User: The target is a bacterial Pvc16 N-terminal domain-containing protein: MPRHQVIRDVSQTLLGVLRAEMSSQKSKAKAHLAAPTAEFLRKNAPCLVLYLYDIRPSIDVRTNENWHLEEEVTDEKGETHVVRYARPLEMGLHYLLTAAADDLADEHEILALGMKAFLDHPKLHGEELSGDSFFKHDALSVQHDTAFTLETAAAVFSGLGQAARVAIGYRTDARLFSGRELGRSKRVRERHIDVFDQLRPPPGSVSARELGVEAKPPKIVSPPRK

The starting nanobody is: QVQLQESGGGLVQPGGSLRLSCAASGNISNTDVMSWVRQAPGEGREWVSGILLAFGLIDYADSVKGRFTIARDNVKNTLYLLMDSLKSDDTAVYYCAKSPYFGDDNFEEDVDSWGQGTQVTVSS

The two are predicted to dock like this:
């Protein structure tokens, strides 16, 4: 599983949503995953542009304390091992969506189509997910980014040398899984109870992404006492 | 680059049926549209049908709606076109194409990869 591709795969998934809407509405505008520089917008108008402008660590204390990935690995002798990995990095991915066209009314329409695409697809799963970095039961939620302000937009466009333009922010969450092993054990005929943690949803607080354990039959284990 | 190979063309009587296949070698993104495009003798290329691999969205040209069905086999990485109720106007070379969008007036400019084509002839 190419864990390092998760950011790319999220961005491609969101691009796919935009392209599906543009196509179903027969729009002449094209959707791009790109930096909306003045040059890019001029060359590619009419267009809709999705730009990943910030990645912030997202800390869910309950999720981080109780989450780890375990894998069953079969060696050359046919023996099965349970490998425990370090906790993933939880990330908030912050996107800017903007549009460009020669006619301002067309520009507004193109932007609205992009906004409608995410409004109609707030949660993505299964075949809707792009690439190979997602687990079988993963889902991707696309949310309006309340941290996206006029000041944020101005800073992003200024940094790109582009005059300020109408834009809207979106956020989604992703996990970057570590390849750093914390321990191994042989699986034997006799069961024994592992003392390592596994994700356990507390009452009223859910990492809706417990899907990270979906591929493995390993037993649920409680976190070690701190 | 993805390489595309069509098969399944042939001679058929009006009202008959055919199934075209397009085998793809290489990786196809879920953001890709896989399409069938046809070119009648002496004419330009006409977009026939497409499927956006993410979401399974399907579209057809008006000229083939209700008669043609596009389908995909993800395991075999193969695209199909099931053609029913064939007419003489359907005679053309049929191409498989990969692009980011469903067809429009300028769809050829967006095509990333073309197959070699397979001939379909509808003749009494």
């Amino acid at each position: 599983m190419p864990r390092h591709q998760v950011i790319r795969d999220v961005s491609q998934t969101l691009l796919g949503v935009l392209r599906a809407e543009m196509s179903s509405q027969k729009s002449k505008a094209k959707a791009h995953l790109a930096a909306p520089t003045a040059e890019f917008l001029r060359k590619n108008a009419p267009c809709l542009v999705l730009y990943l402008y910030d990645i912030r660590p997202s800390i869910d204390v309950r999720t981080n304390e109780n989450w780890h990935l375990e894998e069953e690995v079969t060696d050359e002798k046919g023996e099965t091992h349970v490998v425990r990995y370090a906790r993933p990095l939880e990330m908030g991915l912050h996107y800017l969506l903007t549009a460009a066209a020669d006619d301002l009314a067309d520009e507004h329409e193109i932007l609205a189509l992009g906004m409608k695409a995410f409004l109609d697809h707030p949660k993505l799963h299964g075949e809707e997910l792009s690439g190979d970095s997602f687990f079988k039961h993963d889902a991707l939620s696309v949310q309006h980014d309340t941290a996206f302000t006029l000041e944020t937009a101005a800073a992003v466009f200024s940094g790109l040398g582009q005059a300020a333009r109408v834009a809207i922010g979106y956020r989604t969450d992703a996990r970057l899984f570590s390849g750093r092993e914390l321990g191994r054990s042989k699986r034997v005929r006799e069961r024994h109870i592992d003392v390592f943690d596994q994700l356990r949803p507390p009452p009223g607080s859910v990492s809706a992404r417990e899907l990270g354990v979906e591929a493995k039959p390993p037993k649920i284990v409680s976190p070690p006492r701190k | 680059q993805v390489q595309l190979q069509e098969s399944g063309g042939g001679l058929v009587q009006p009202g008959g049926s055919l199934r075209l296949s397009c085998a793809a070698s290489g990786n196809i993104s879920n953001t890709d549209v896989m399409s069938w495009v046809r070119q009648a003798p002496g004419e330009g290329r006409e977009w026939v049908s497409g499927i956006l691999l993410a979401f399974g969205l399907i579209d057809y040209a008006d000229s083939v709606k209700g008669r043609f069905t596009i389908a995909r086999d993800n395991v075999k990485n193969t695209l199909y076109l099931l053609m029913d109720s064939l007419k003489s106007d359907d005679t053309a070379v049929y191409y498989c194409a990969k692009s980011p969008y469903f067809g429009d007036d300028n769809f050829e400019e967006d095509v990333d990869s073309w197959g070699q084509g397979t001939q379909v002839t509808v003749s009494s």

Where does it sit?

Reply: It lies against a target helix running from about Gln12 to Ser24, the stretch from Lys26 to Ala31, and loop residues between His121 and Ser130. Numbering is sequential along each chain, without an antibody scheme. All structures and binding outcomes here are computed, not measured.

User: In the binder's CDR1, Thr31 rests against target Gly16. Tell me if T31L compromises predicted binding.

Reply: It doesn't; it is predicted to strengthen it. Leu31 keeps the Gly16 contact and also reaches target Ser130, so the longer, nonpolar side chain probably fills the space between helix and loop better. This variant becomes the baseline.

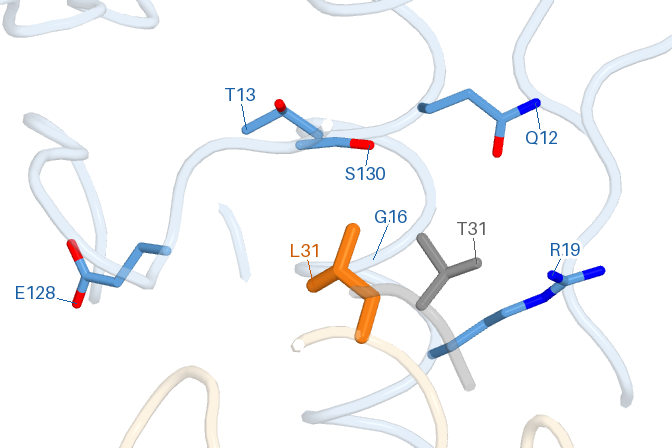
T31L near target Gly16 and Ser130, with the old side chain gray, the new one orange and target residues blue. These views use one predicted model apiece and draw its polar contacts as dashes; the text follows the consensus of the predictions, so the two can differ.

User: Asp110 in CDR3 forms a salt bridge with target Lys30. Is the D110A variant predicted to bind less well than the baseline?

Reply: Yes, less well, and it has no reliable modelled pose. Alanine cannot pair with lysine's positive charge, which likely explains the loss. Asp110 stays.

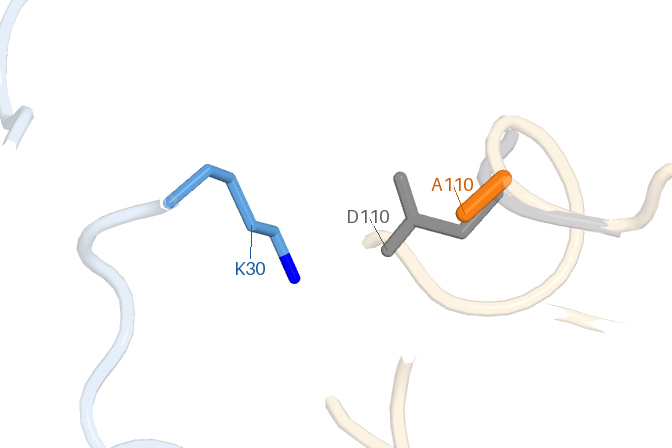
D110A beside target Lys30, with the variant laid onto the baseline pose.

User: Leu52 in CDR2 touches target Ala20. Is predicted binding preserved, improved, or reduced following L52T?

Reply: Reduced, so the change is dropped. Thr52 makes no consistent target contact, and the binder shifts. Threonine is probably too short and polar to cover alanine's methyl group.

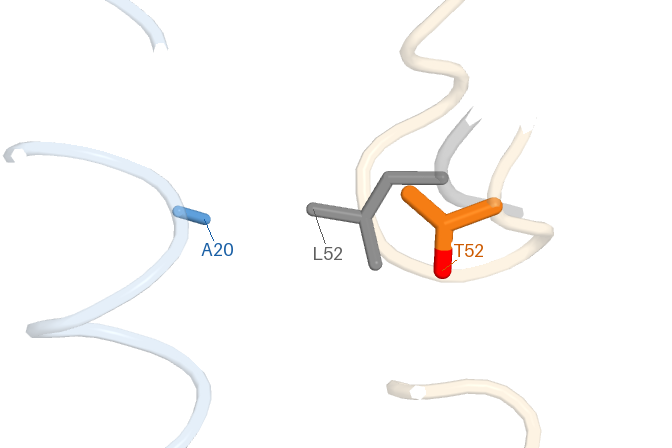
L52T beside target Ala20.

User: Tyr101 in CDR3 lies against target Arg19 and Lys30 and hydrogen-bonds to the backbone of target Ala31. Give a verdict on Y101K: tighter, looser, or the same?

Reply: Much looser, by prediction, and the variant cannot be placed with confidence. Lysine likely gives up both the packing and the hydrogen bond, while bringing positive charge near two positive target residues. Tyr101 stays.

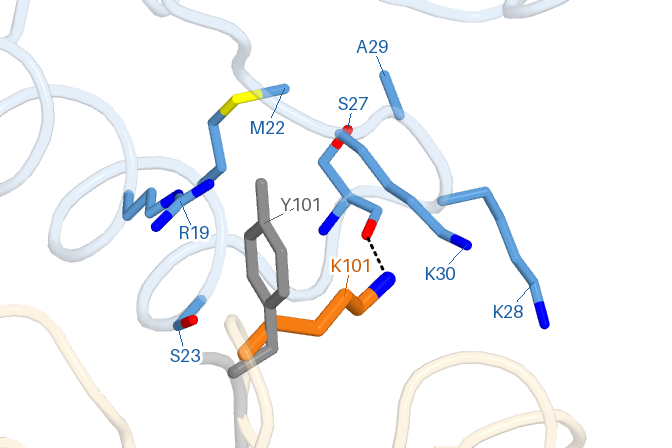
Y101K among target Arg19, Ser23 and Lys30.

User: What does Y101V, replacing that same tyrosine and its contacts, do to affinity?

Reply: It sharply lowers predicted affinity, again without a dependable pose. Valine is uncharged, so repulsion cannot be the whole story at this position. It probably lacks the reach, and its side chain cannot hydrogen-bond. The baseline stands.

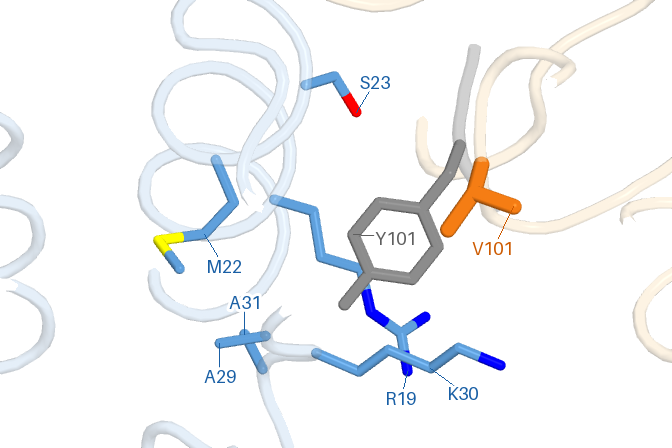
Y101V among target Arg19, Lys30 and Ala31.

User: Phe55 in CDR2 nestles among target Val17, Ala20, His121, Leu124 and Glu128. Is binding better after F55E, or not?

Reply: Not. It is predicted to be far worse, and its placement is uncertain. Putting a charge into a largely nonpolar pocket is probably costly, especially beside the target's negative Glu128. Phe55 stays.

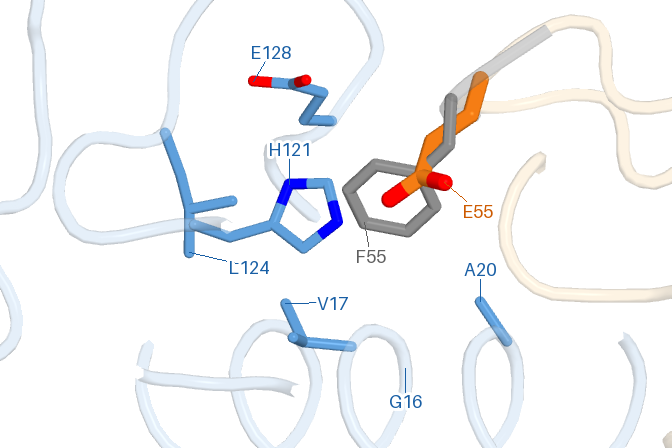
F55E laid onto the baseline pose, with target Val17, Ala20, His121, Leu124 and Glu128.

User: Tell me if F55N, replacing the ring in that same pocket, compromises binding.

Reply: Yes, predicted binding is compromised. The binder shifts, and Asn55 hydrogen-bonds to target Ser24. Binder Ser29 and Asn30 gain contacts with target Glu127, while binder Leu52 and Leu57 leave target Ala20. The new contacts apparently cannot repay the lost nonpolar packing, so the baseline is unchanged.

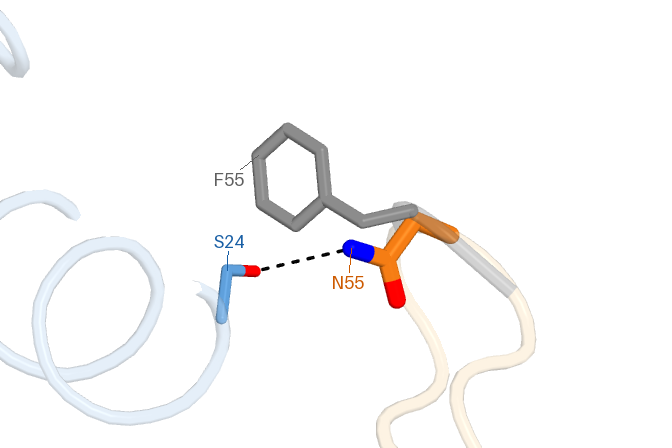
F55N beside target Ser24, with the baseline binder laid onto the new pose.

User: Leu53 in CDR2 has no consistent contact with the target. Does the L53F variant bind less well than the baseline?

Reply: No, it is predicted to bind better. Phe53 and binder Asn30 both now press against target Glu127, although binder Leu57 loses touch with target Ala20. The broad ring plausibly covers the carbon portion of the glutamate side chain. L53F joins T31L in the baseline.

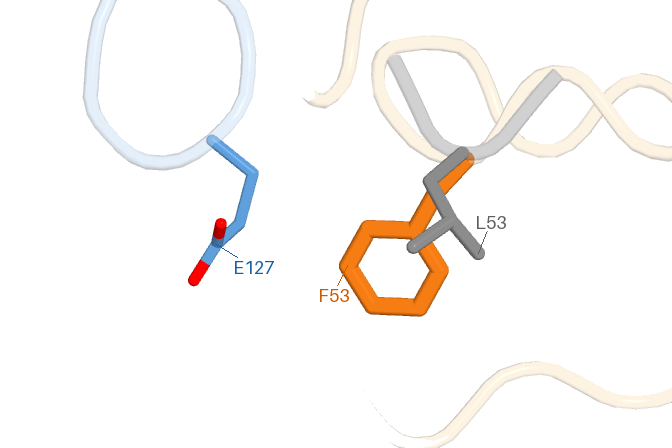
L53F beside target Glu127.

User: Next door, binder Ala54 touches target Glu128. Is binding preserved, improved, or reduced following A54K?

Reply: Greatly reduced in the prediction. Lysine might seem a natural partner for glutamate, but there may be room only for a small side chain. With no trustworthy pose, the contacts cannot settle the cause. Ala54 stays.

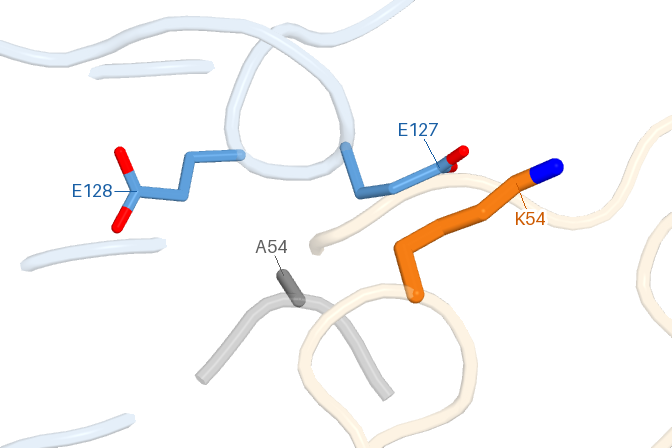
A54K laid onto the baseline pose, beside target Glu127 and Glu128.

User: Back to binder Leu52, which rests on target Ala20. Give a verdict on L52I: tighter, looser, or the same?

Reply: Tighter, as modelled. Ile52 touches the same alanine, so the contacts alone don't explain the gain. Isoleucine branches like threonine but is larger and nonpolar, suggesting that shape and hydrophobic bulk matter together. L52I enters the baseline.

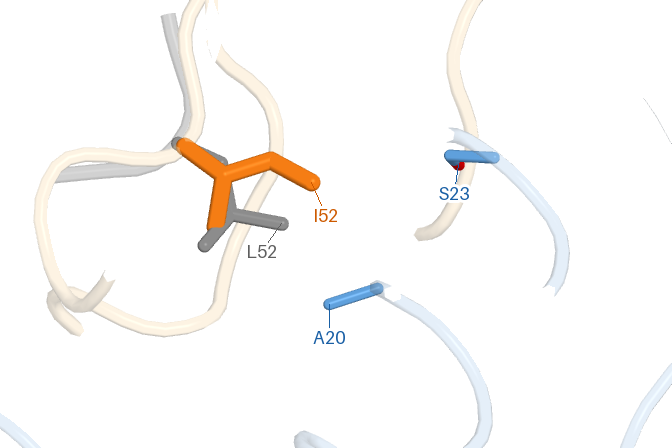
L52I near target Ala20 and Ser23.

User: In this baseline, binder Tyr101 hydrogen-bonds to target Arg19 as well as the Ala31 backbone, and still lies against target Arg19 and Lys30. What does Y101F do to affinity?

Reply: It lowers computed affinity a great deal. Phe101 keeps the packing but loses the hydrogen bonds. Since only the hydroxyl is removed, its bonding appears central to what tyrosine contributes. Tyr101 is kept.

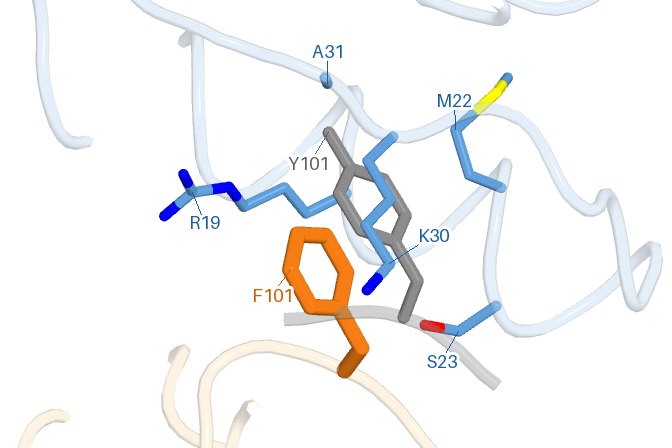
Y101F among target Arg19, Lys30 and Ala31.

User: Binder Phe55 still occupies its pocket between the target's helix and loop. Is binding better after F55R, or not?

Reply: Not. It is predicted to be worse. Arg55 touches and hydrogen-bonds to target His121 and forms a salt bridge with target Glu128, but the pose moves. Binder Asn27 gains a bond to the backbone of target Gly131, and binder Leu31 meets target Val17. At target Glu127, binder Asn30 rearranges its bonding and binder Phe53 loses contact. As with asparagine, polar gains seem a poor trade for the ring's packing. Phe55 remains.

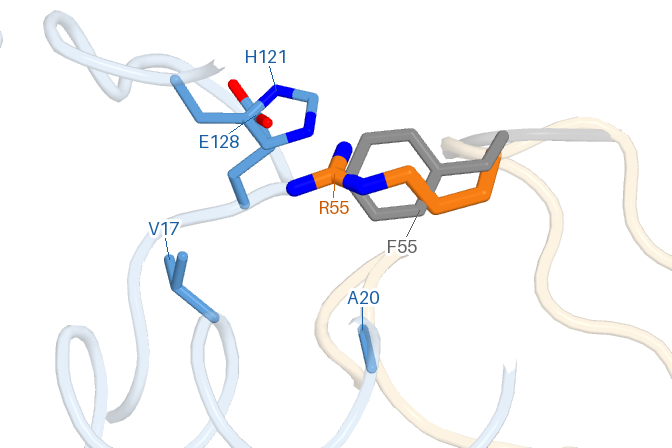
F55R with target Val17, Ala20, His121 and Glu128, and the baseline binder laid onto the new pose.

User: Tell me if Y101W, replacing the tyrosine bonded to target Arg19 and Ala31, compromises binding.

Reply: Yes, predicted binding is severely compromised. Trp101 still lies against target Arg19 and Lys30, but the hydrogen bonds disappear, as does binder Asp110's salt bridge to that lysine. A larger ring apparently cannot stand in for the hydroxyl, and may crowd its neighbors. The baseline keeps tyrosine.

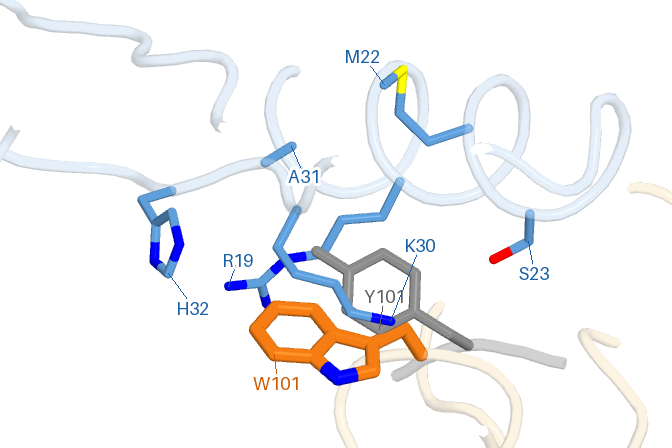
Y101W among target Arg19, Lys30, Ala31 and His32.

User: Asp104 in CDR3 also forms a salt bridge with target Lys30. Does the D104E variant bind less well than the baseline?

Reply: Yes, it is expected to bind less well. Glu104 loses the salt bridge and only grazes target Ser27 and Lys28. The charge is identical, so the extra carbon probably carries it out of position. Asp104 stays.

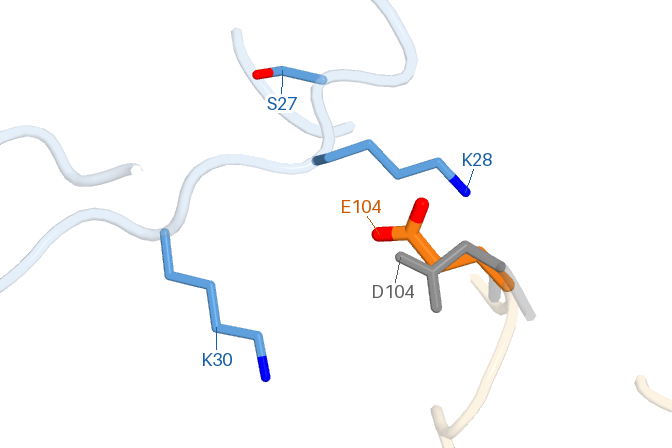
D104E near target Ser27, Lys28 and Lys30.

User: Which design comes out best overall?

Reply: The one carrying T31L, L52I and L53F, which has a confidently modelled interface and is predicted to bind far better than the start. Its sequence is: QVQLQESGGGLVQPGGSLRLSCAASGNISNLDVMSWVRQAPGEGREWVSGIIFAFGLIDYADSVKGRFTIARDNVKNTLYLLMDSLKSDDTAVYYCAKSPYFGDDNFEEDVDSWGQGTQVTVSS

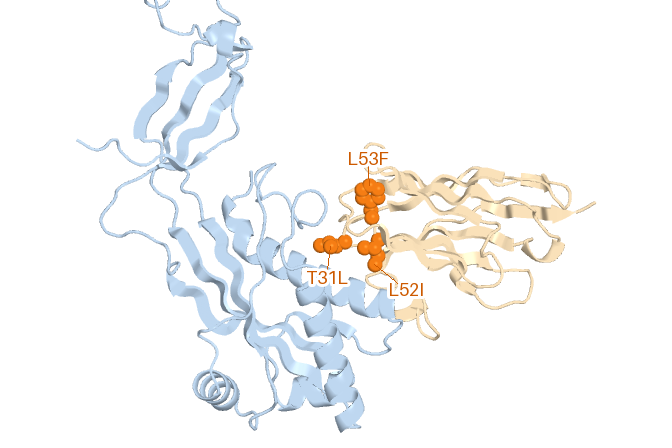
The whole final complex, with the target pale blue, the binder pale orange and the side chains changed by T31L, L52I and L53F as orange spheres.

User: What does this target want from a binder?

Reply: The predictions favor an interface anchored by binder Tyr101 and Phe55. Position 101 calls for both ring and hydroxyl, to lie along target Arg19 and Lys30 and bond to target Arg19 and Ala31. Position 55 calls for a nonpolar ring between the target's helix and loop.

Around these anchors, they favor nonpolar side chains that fit closely: leucine at 31 against target Thr13, Gly16 and Ser130, isoleucine at 52 on target Ala20, phenylalanine at 53 over target Glu127, and a small alanine at 54 beside target Glu128. Aspartates at binder 104 and 110 pair with target Lys30.

They disfavor polar or charged replacements at binder 52 and 55, lysine at 54, removing the acid at 110 or lengthening it at 104, and exchanging Tyr101 even for another aromatic residue.